# Minibinder variants against a PIN domain-containing protein

The target was a PIN domain-containing protein from the Microgenomates group.

Target sequence: MGIFLDENFKESVRGKYCLLDNDFLGALFNDNSLFLAMKDLLNDYPFVYDNLTSFEFLRDIYVPSQIVLREKFLSKDLLFPLSDHQEIYTKTQTNALILSKIYAQNNSKLNQKGSASFTDIFLASRLMSLGSKYLLITGNKKDFPNYIFDTKGIITNEEASGALRSYSLLSFDPDKFDKCFKELGGVGN

Starting binder: MEIREFDRTPAGFDRIVQHLVARHPGVADDPEFLANFGSIDLDGESFEELIRAAVQRAREAQQ

Predicted structure:
Amino acid sequence: MGIFLDENFKESVRGKYCLLDNDFLGALFNDNSLFLAMKDLLNDYPFVYDNLTSFEFLRDIYVPSQIVLREKFLSKDLLFPLSDHQEIYTKTQTNALILSKIYAQNNSKLNQKGSASFTDIFLASRLMSLGSKYLLITGNKKDFPNYIFDTKGIITNEEASGALRSYSLLSFDPDKFDKCFKELGGVGN
Amino acid sequence: MEIREFDRTPAGFDRIVQHLVARHPGVADDPEFLANFGSIDLDGESFEELIRAAVQRAREAQQ
């Protein structure tokens, strides 16, 4: 059993903050071997999480001792909540509106049913707003499409349960976004 | 805990996919796995086609 990384993963995360989707945050909480392995790889750069993600992480936990364990996990030195400056929050909301339109247009062109939830679109727009020092780790690659984002690496974990889970390390690509945004303007509007 | 690295080459991906499918047969039909694992670029080339081929070869080897 093990953790499998592409050979460039460590270089890809160097000097970057990794924004966590809830599925990967949950994986780190439930699998201490995965957490320790990622801690060693990140070197001095913490994982970061948005308040919406911590809400998801805690939302369905009703046993008080389990709530305490999860809250303690969110407070570990390697895990940092994102700071919510008004300027960044406003930018994130604007990006979420634009991204929703881009997703809808591309789903229509590809004759595909849209599947991205509000939280996925918000997390994608958060990554866009944070800039080039931030990457995203998610197990839901299909909700962060290649026409906006680049895959910088993959994490594959063999869980103690016997399950195999794969996660993508993603960056926002401004040139891809600009292309999609121009196509929205070309549609008129 | 043990981290294993694999080469970002067609042979490296094929080798790791063969290993993973042999241990986790259901993964060959898991669209989440395929979407994540097959999404990485190498030197400007998409591995998606290579991963799908490797998964198919691994599936056939199990038959």

All structures and binding outcomes here were computed, not measured.

## Asn36Ile

Asn36, in the binder's third helix, hydrogen-bonded to the target's Ser168 and the backbone of Gly139 and Lys141, and packed against Gly139, Ser166 and Tyr167. The prediction suggested that Asn36Ile rendered the binder more potent than the starting design, and the variant became the running best.

Ile36 gave up the hydrogen bonds but kept the packing and also reached the target's Ile154. Covering that nonpolar side chain probably outweighed the lost bonds and some packing lost elsewhere.

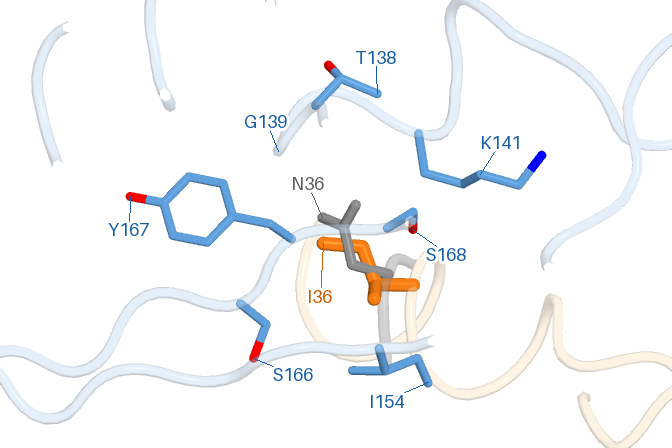
Asn36Ile with target Gly139, Ile154, Ser166 and Tyr167, showing the old side chain in gray, the new one in orange and target residues in blue. The close-ups each come from a single predicted structure, whose polar contacts are dashed; the discussion ignores those that don't recur across predictions.

## Glu2Phe/Phe6Tyr/Ile36Ser

In the binder's strand, Glu2 paired through its backbone with target Ile3, while Phe6 paired with target Leu5 and Glu7 and packed against Phe4, Leu5 and Asp6. Binder Ile36 covered target Ile154. Binding was evaluated computationally for the three swaps, which hurt it badly.

The variant could not be placed reliably on the target. Serine may have been too small and polar to replace Ile36, though any of the swaps could have been responsible.

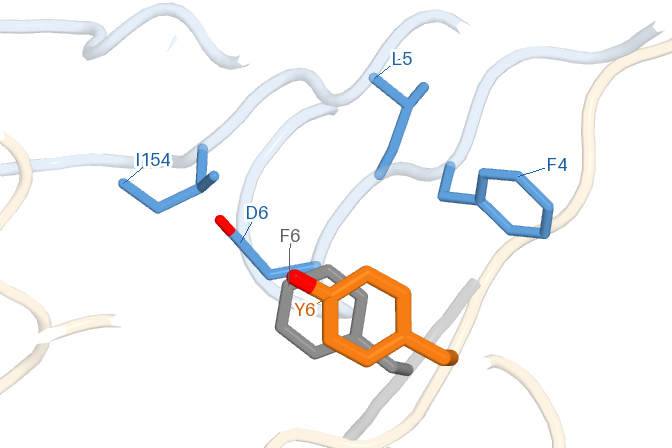
Phe6Tyr beside target Phe4, Leu5, Asp6 and Ile154.

## Phe6Asn/His24Tyr/Phe33Gln

Binder Phe6 lay against the target's N-terminal strand, and Phe33, in the third helix, only grazed target Leu164 and Ser166. From a binder loop, His24 hydrogen-bonded to target Glu158 and the Gly162 backbone and touched Leu164. The variant's predicted binding was far worse than that of the running best.

No dependable complex emerged. Making both phenylalanines polar may have cost packing, and tyrosine may have been too long to reproduce the histidine's bonds.

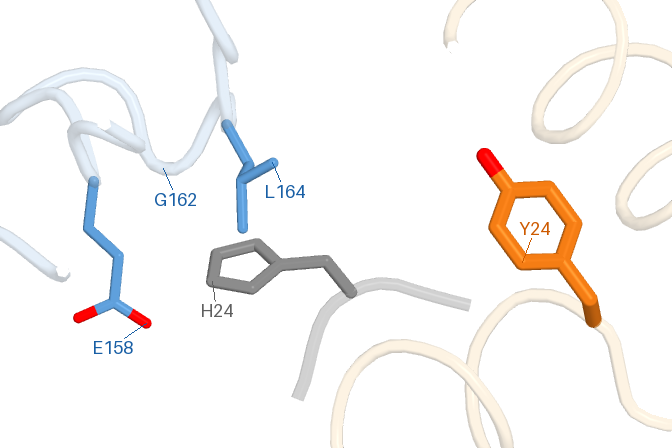
His24Tyr, laid onto the earlier design's pose, with target Glu158, Gly162 and Leu164.

## Arg4Trp/Phe6Tyr/Phe33Val

Arg4, in the binder's strand, made backbone hydrogen bonds to target Ile3 and Leu5 and rested on Phe4. Binder Phe6 continued that pairing, and Phe33 brushed target Leu164. Against this variant, the running best was expected to remain by far the better binder.

The binding mode was left uncertain. Two bulkier side chains might have crowded the paired strands, but neither was tested alone.

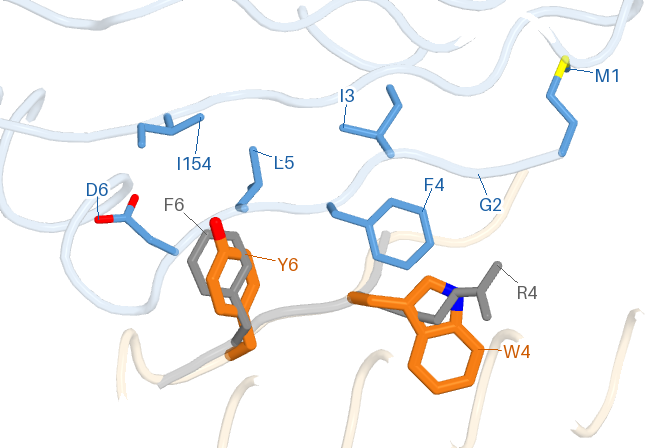
Arg4Trp and Phe6Tyr along target residues Met1 to Asp6, with Ile154.

## Asp14Glu/Gly26Glu/Phe37Tyr

Asp14 and Gly26, in the binder's first and second helices, had no lasting contact with the target. Phe37, in the third, packed against target Ile154. According to the prediction, the variant bound better than the running best, which it replaced.

Tyr37 stayed on Ile154 and added a hydrogen bond to target Thr156, while binder Phe6 lost touch with target Phe4. Neither glutamate engaged the target. The new hydroxyl was a plausible source of the gain, although this variant did not isolate it.

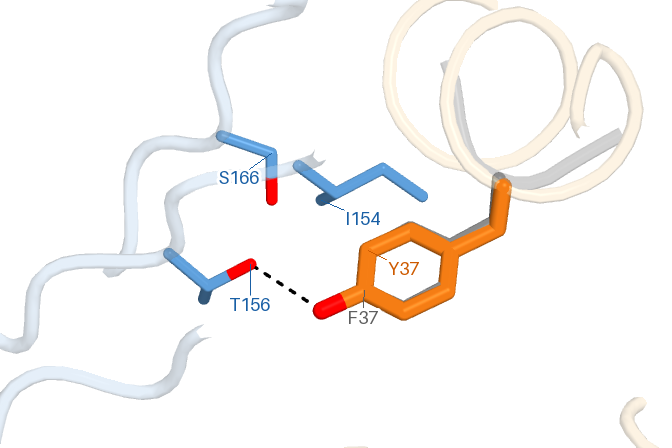
Phe37Tyr with target Ile154, Thr156 and Ser166.

## Arg8Met/Phe13Tyr/Tyr37Arg

Arg8, in the loop after the binder's strand, formed a salt bridge with target Asp6, hydrogen-bonded to Glu7 and the Lys152 backbone, and touched Asn8. Binder Phe13, in the first helix, joined Tyr37 against target Ile154. In the model, this variant looked like a large step backward.

Its position on the target was unresolved. Methionine could not form the salt bridge, and both other swaps brought more polarity toward Ile154, so there were several possible causes.

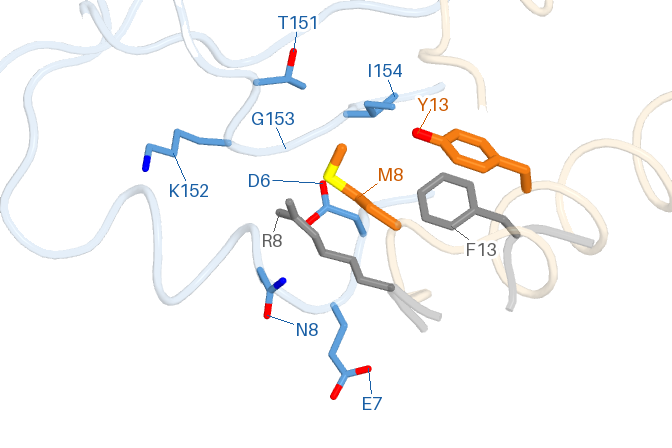
Arg8Met and Phe13Tyr with target Asp6, Glu7, Asn8, Lys152 and Ile154.

## Tyr37Phe

Binder Tyr37 packed against target Ile154 and hydrogen-bonded to Thr156. Tyr37Phe, which removed only the hydroxyl, was predicted to render the binder far less potent than the running best.

No credible pose remained, supporting a role for the Thr156 bond. However, Phe37 had been tolerated before Glu14 and Glu26 arrived, so that bond alone did not explain the size of the drop.

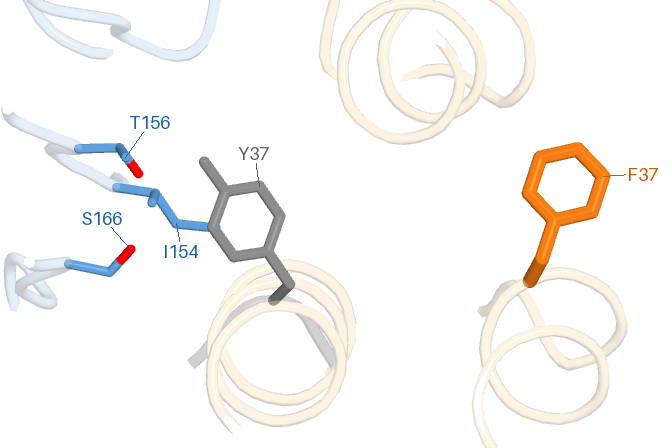
Tyr37Phe, laid onto the earlier design's pose, with target Ile154, Thr156 and Ser166.

## Leu20Trp/Ile36Asn

Leu20, in the binder's first helix, nestled against target Phe4, Thr156 and Leu164. Binder Ile36 touched target Gly139, Lys141, Ile154, Ser166 and Tyr167. When binding was modelled for this pair of swaps, it suffered greatly.

The complex could not be predicted reliably. Asn36 had been workable in the starting design, so crowding by tryptophan was a reasonable suspect, perhaps compounded by losing the isoleucine.

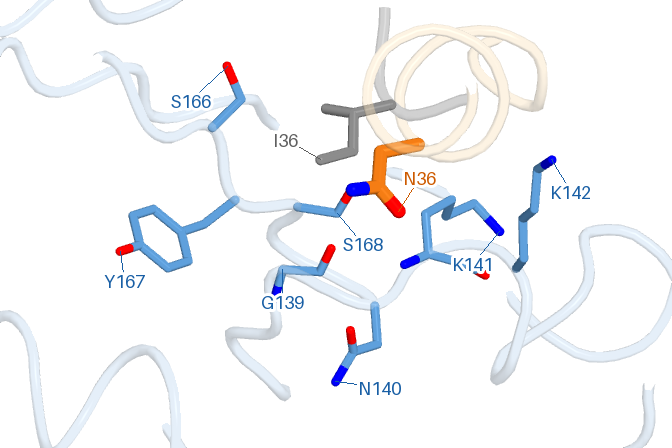
Ile36Asn, laid onto the earlier design's pose, with target Gly139, Lys141, Ser166, Tyr167 and Ser168.

## Phe6Ala/Asp7Thr/Leu20Ile

Binder Phe6 packed against target Leu5 and Asp6, and the loop residue Asp7 sat near the like-charged target Glu7. Binder Leu20 touched target Phe4, Thr156 and Leu164. The variant's computed interface was much poorer than that of the running best.

It had no well-defined pose. Any relief of charge repulsion by threonine may have been outweighed by losing the Phe6 ring or altering the branching at position 20.

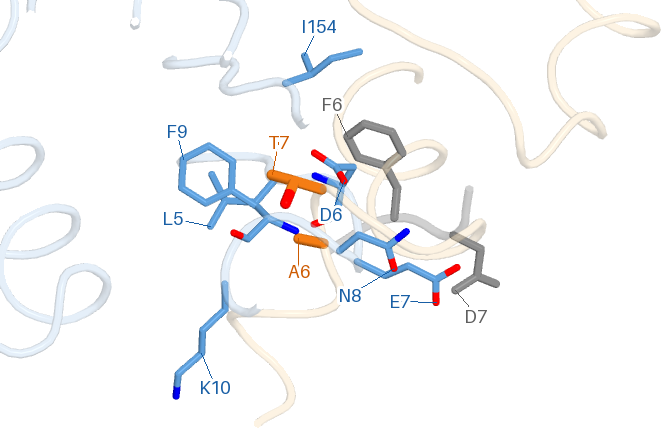
Phe6Ala and Asp7Thr, laid onto the earlier design's pose, with target Leu5, Asp6, Glu7 and Ile154.

## Arg8Lys/His24Leu

Binder Arg8 bonded to target Asp6, Glu7 and Lys152, and binder His24 to target Glu158 and Gly162. With both swapped, the running best was predicted to stay far ahead as a binder.

No trustworthy arrangement was found. Lysine kept the charge but lacked arginine's broad hydrogen-bonding group, and leucine's side chain could not hydrogen-bond at all. Either loss could have mattered.

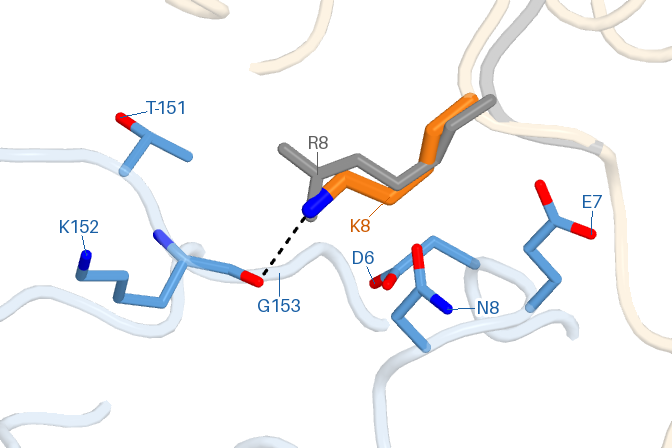
Arg8Lys with target Asp6, Glu7, Asn8 and Lys152.

## Phe6Leu

Binder Phe6 paired through its backbone with target Leu5 and Glu7 and packed against Leu5 and Asp6. According to the prediction, Phe6Leu bound far worse than the running best.

This single swap left the docking uncertain, although leucine was nonpolar and could in principle make the same backbone bonds. The ring's size and flat shape probably mattered, perhaps also in supporting the binder's own strand.

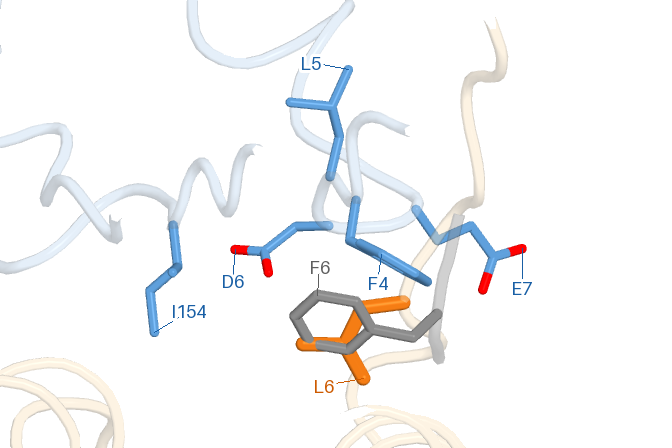
Phe6Leu with target Phe4, Leu5, Asp6, Glu7 and Ile154.

## Met1Leu/Arg4Leu

The binder's N-terminal Met1 touched target Gly2, Ile3 and Ser33. Binder Arg4 paired with target Ile3 and Leu5 and rested on Phe4. In the model, this variant looked like a wash, and it was not carried forward.

Leu1 retained Ile3 and Ser33, and Leu4 kept the arginine's contacts, suggesting that position 4 needed no charge. Elsewhere, binder Glu5 gained a salt bridge with target Lys10, while some packing on target Ala37, Lys141 and Thr156 disappeared.

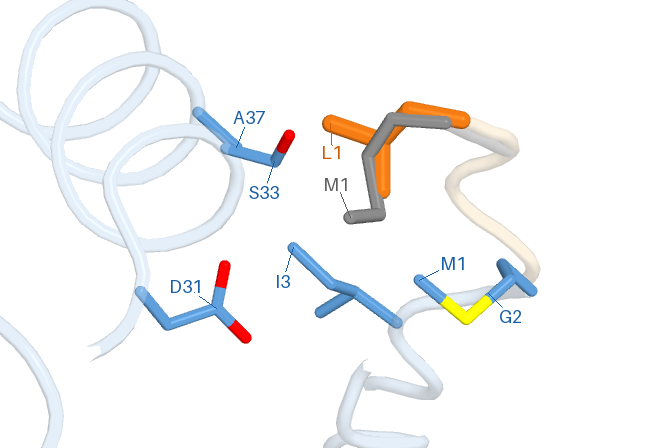
Met1Leu with target Gly2, Ile3, Ser33 and Ala37.

## Phe6Tyr/Asp7Tyr/Ala35Ser

Binder Phe6 lay on target Leu5 and Asp6, and Asp7 was close to target Glu7. Ala35, in the binder's third helix, touched target Lys141 and Lys142. The prediction indicated that these swaps rendered the binder much less potent than the running best.

The variant could not be docked with confidence. Every variant containing Tyr6 had fared this way, hinting that its hydroxyl was poorly accommodated, but other swaps always accompanied it.

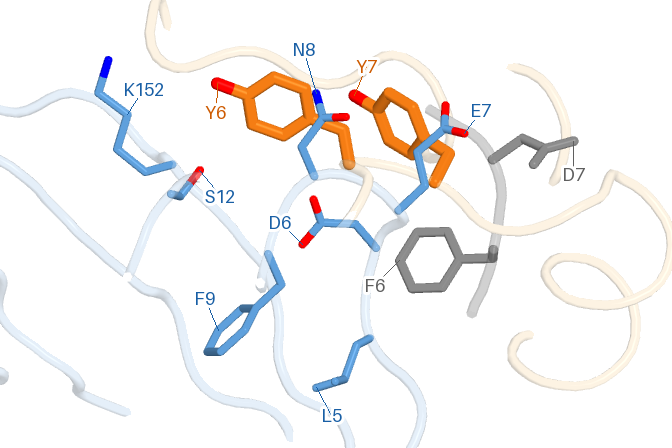
Phe6Tyr and Asp7Tyr, laid onto the earlier design's pose, with target Leu5, Asp6, Glu7 and Asn8.

## Glu5Val/Ile40Leu

Glu5, in the binder's strand, packed against target Glu7. Ile40, in the loop after the third helix, touched target Thr151 and Ile154. Binding was evaluated computationally for the pair, which helped it greatly, and the variant became the running best.

Val5 still touched Glu7, Leu40 kept only Ile154, and binder Leu20 lost target Thr156, so the contacts did not explain the gain. Valine favors strands and removed a negative charge beside Glu7, which may have helped, but the swaps were not separated.

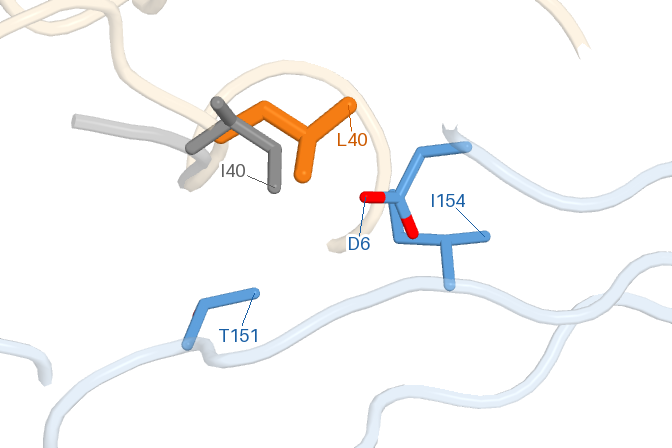
Ile40Leu with target Asp6, Thr151 and Ile154.

## Glu2Phe/Phe33Thr/Ser39Trp

Binder Glu2 paired with target Ile3, and Phe33 packed against target Leu164. Ser39, ending the binder's third helix, touched target Lys141 and hydrogen-bonded to Thr151. The variant's predicted binding fell far below that of the running best.

No convincing complex resulted. Tryptophan may have overfilled the serine's place and threonine may have fallen short of Leu164, while the effect of Phe2 remained unknown.

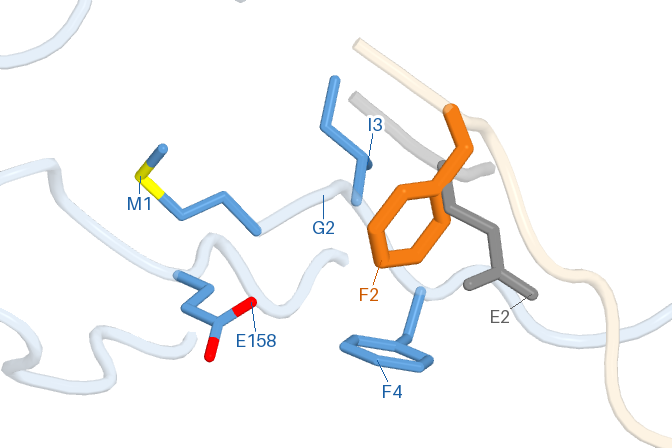
Glu2Phe with target Met1, Gly2, Ile3, Phe4 and Glu158.

## The final design

The best design overall carried Glu5Val/Asp14Glu/Gly26Glu/Asn36Ile/Phe37Tyr/Ile40Leu. It had a confidently modelled interface and was predicted to bind far better than the starting design.

Final binder: MEIRVFDRTPAGFERIVQHLVARHPEVADDPEFLAIYGSLDLDGESFEELIRAAVQRAREAQQ

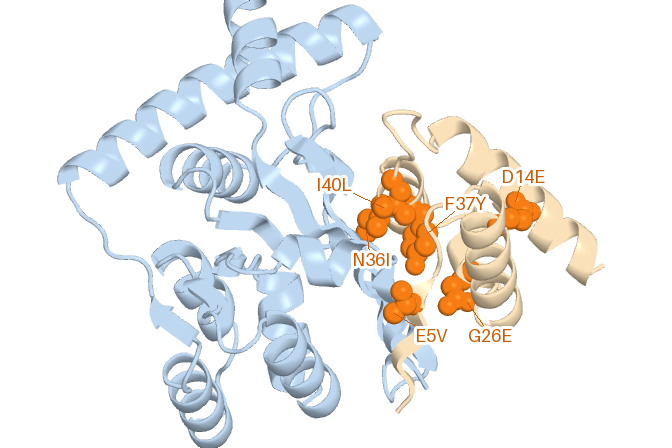
The final complex, with the target in pale blue, the binder in pale orange and side chains that differ from the start as orange spheres.

## What the predictions favored

The predictions favored a binder strand whose positions 2, 4 and 6 paired with the backbone of target Ile3, Leu5 and Glu7. Position 6 called for phenylalanine, whereas positions 1 and 4 accepted leucine. Binder Ile16, His19 and Leu20 covered target Phe4, and Leu20, Val27 and Phe33 covered Leu164.

Around target Ile154, the preferred side chains were nonpolar Ile36 and Tyr37, whose hydroxyl reached Thr156. Leu40 there and Val5 beside target Glu7 were favored as a pair. Polar anchors remained throughout: binder Arg8 at target Asp6, Arg23 and His24 at Glu158, and Ser39 at Thr151.

The clearest changes to avoid were replacing Phe6 with leucine and removing the Tyr37 hydroxyl. Polar residues at 33 or 36, tryptophan at 4, 20 or 39, and replacing Arg8 or His24 also accompanied much weaker predicted binding, though only in combination with other swaps.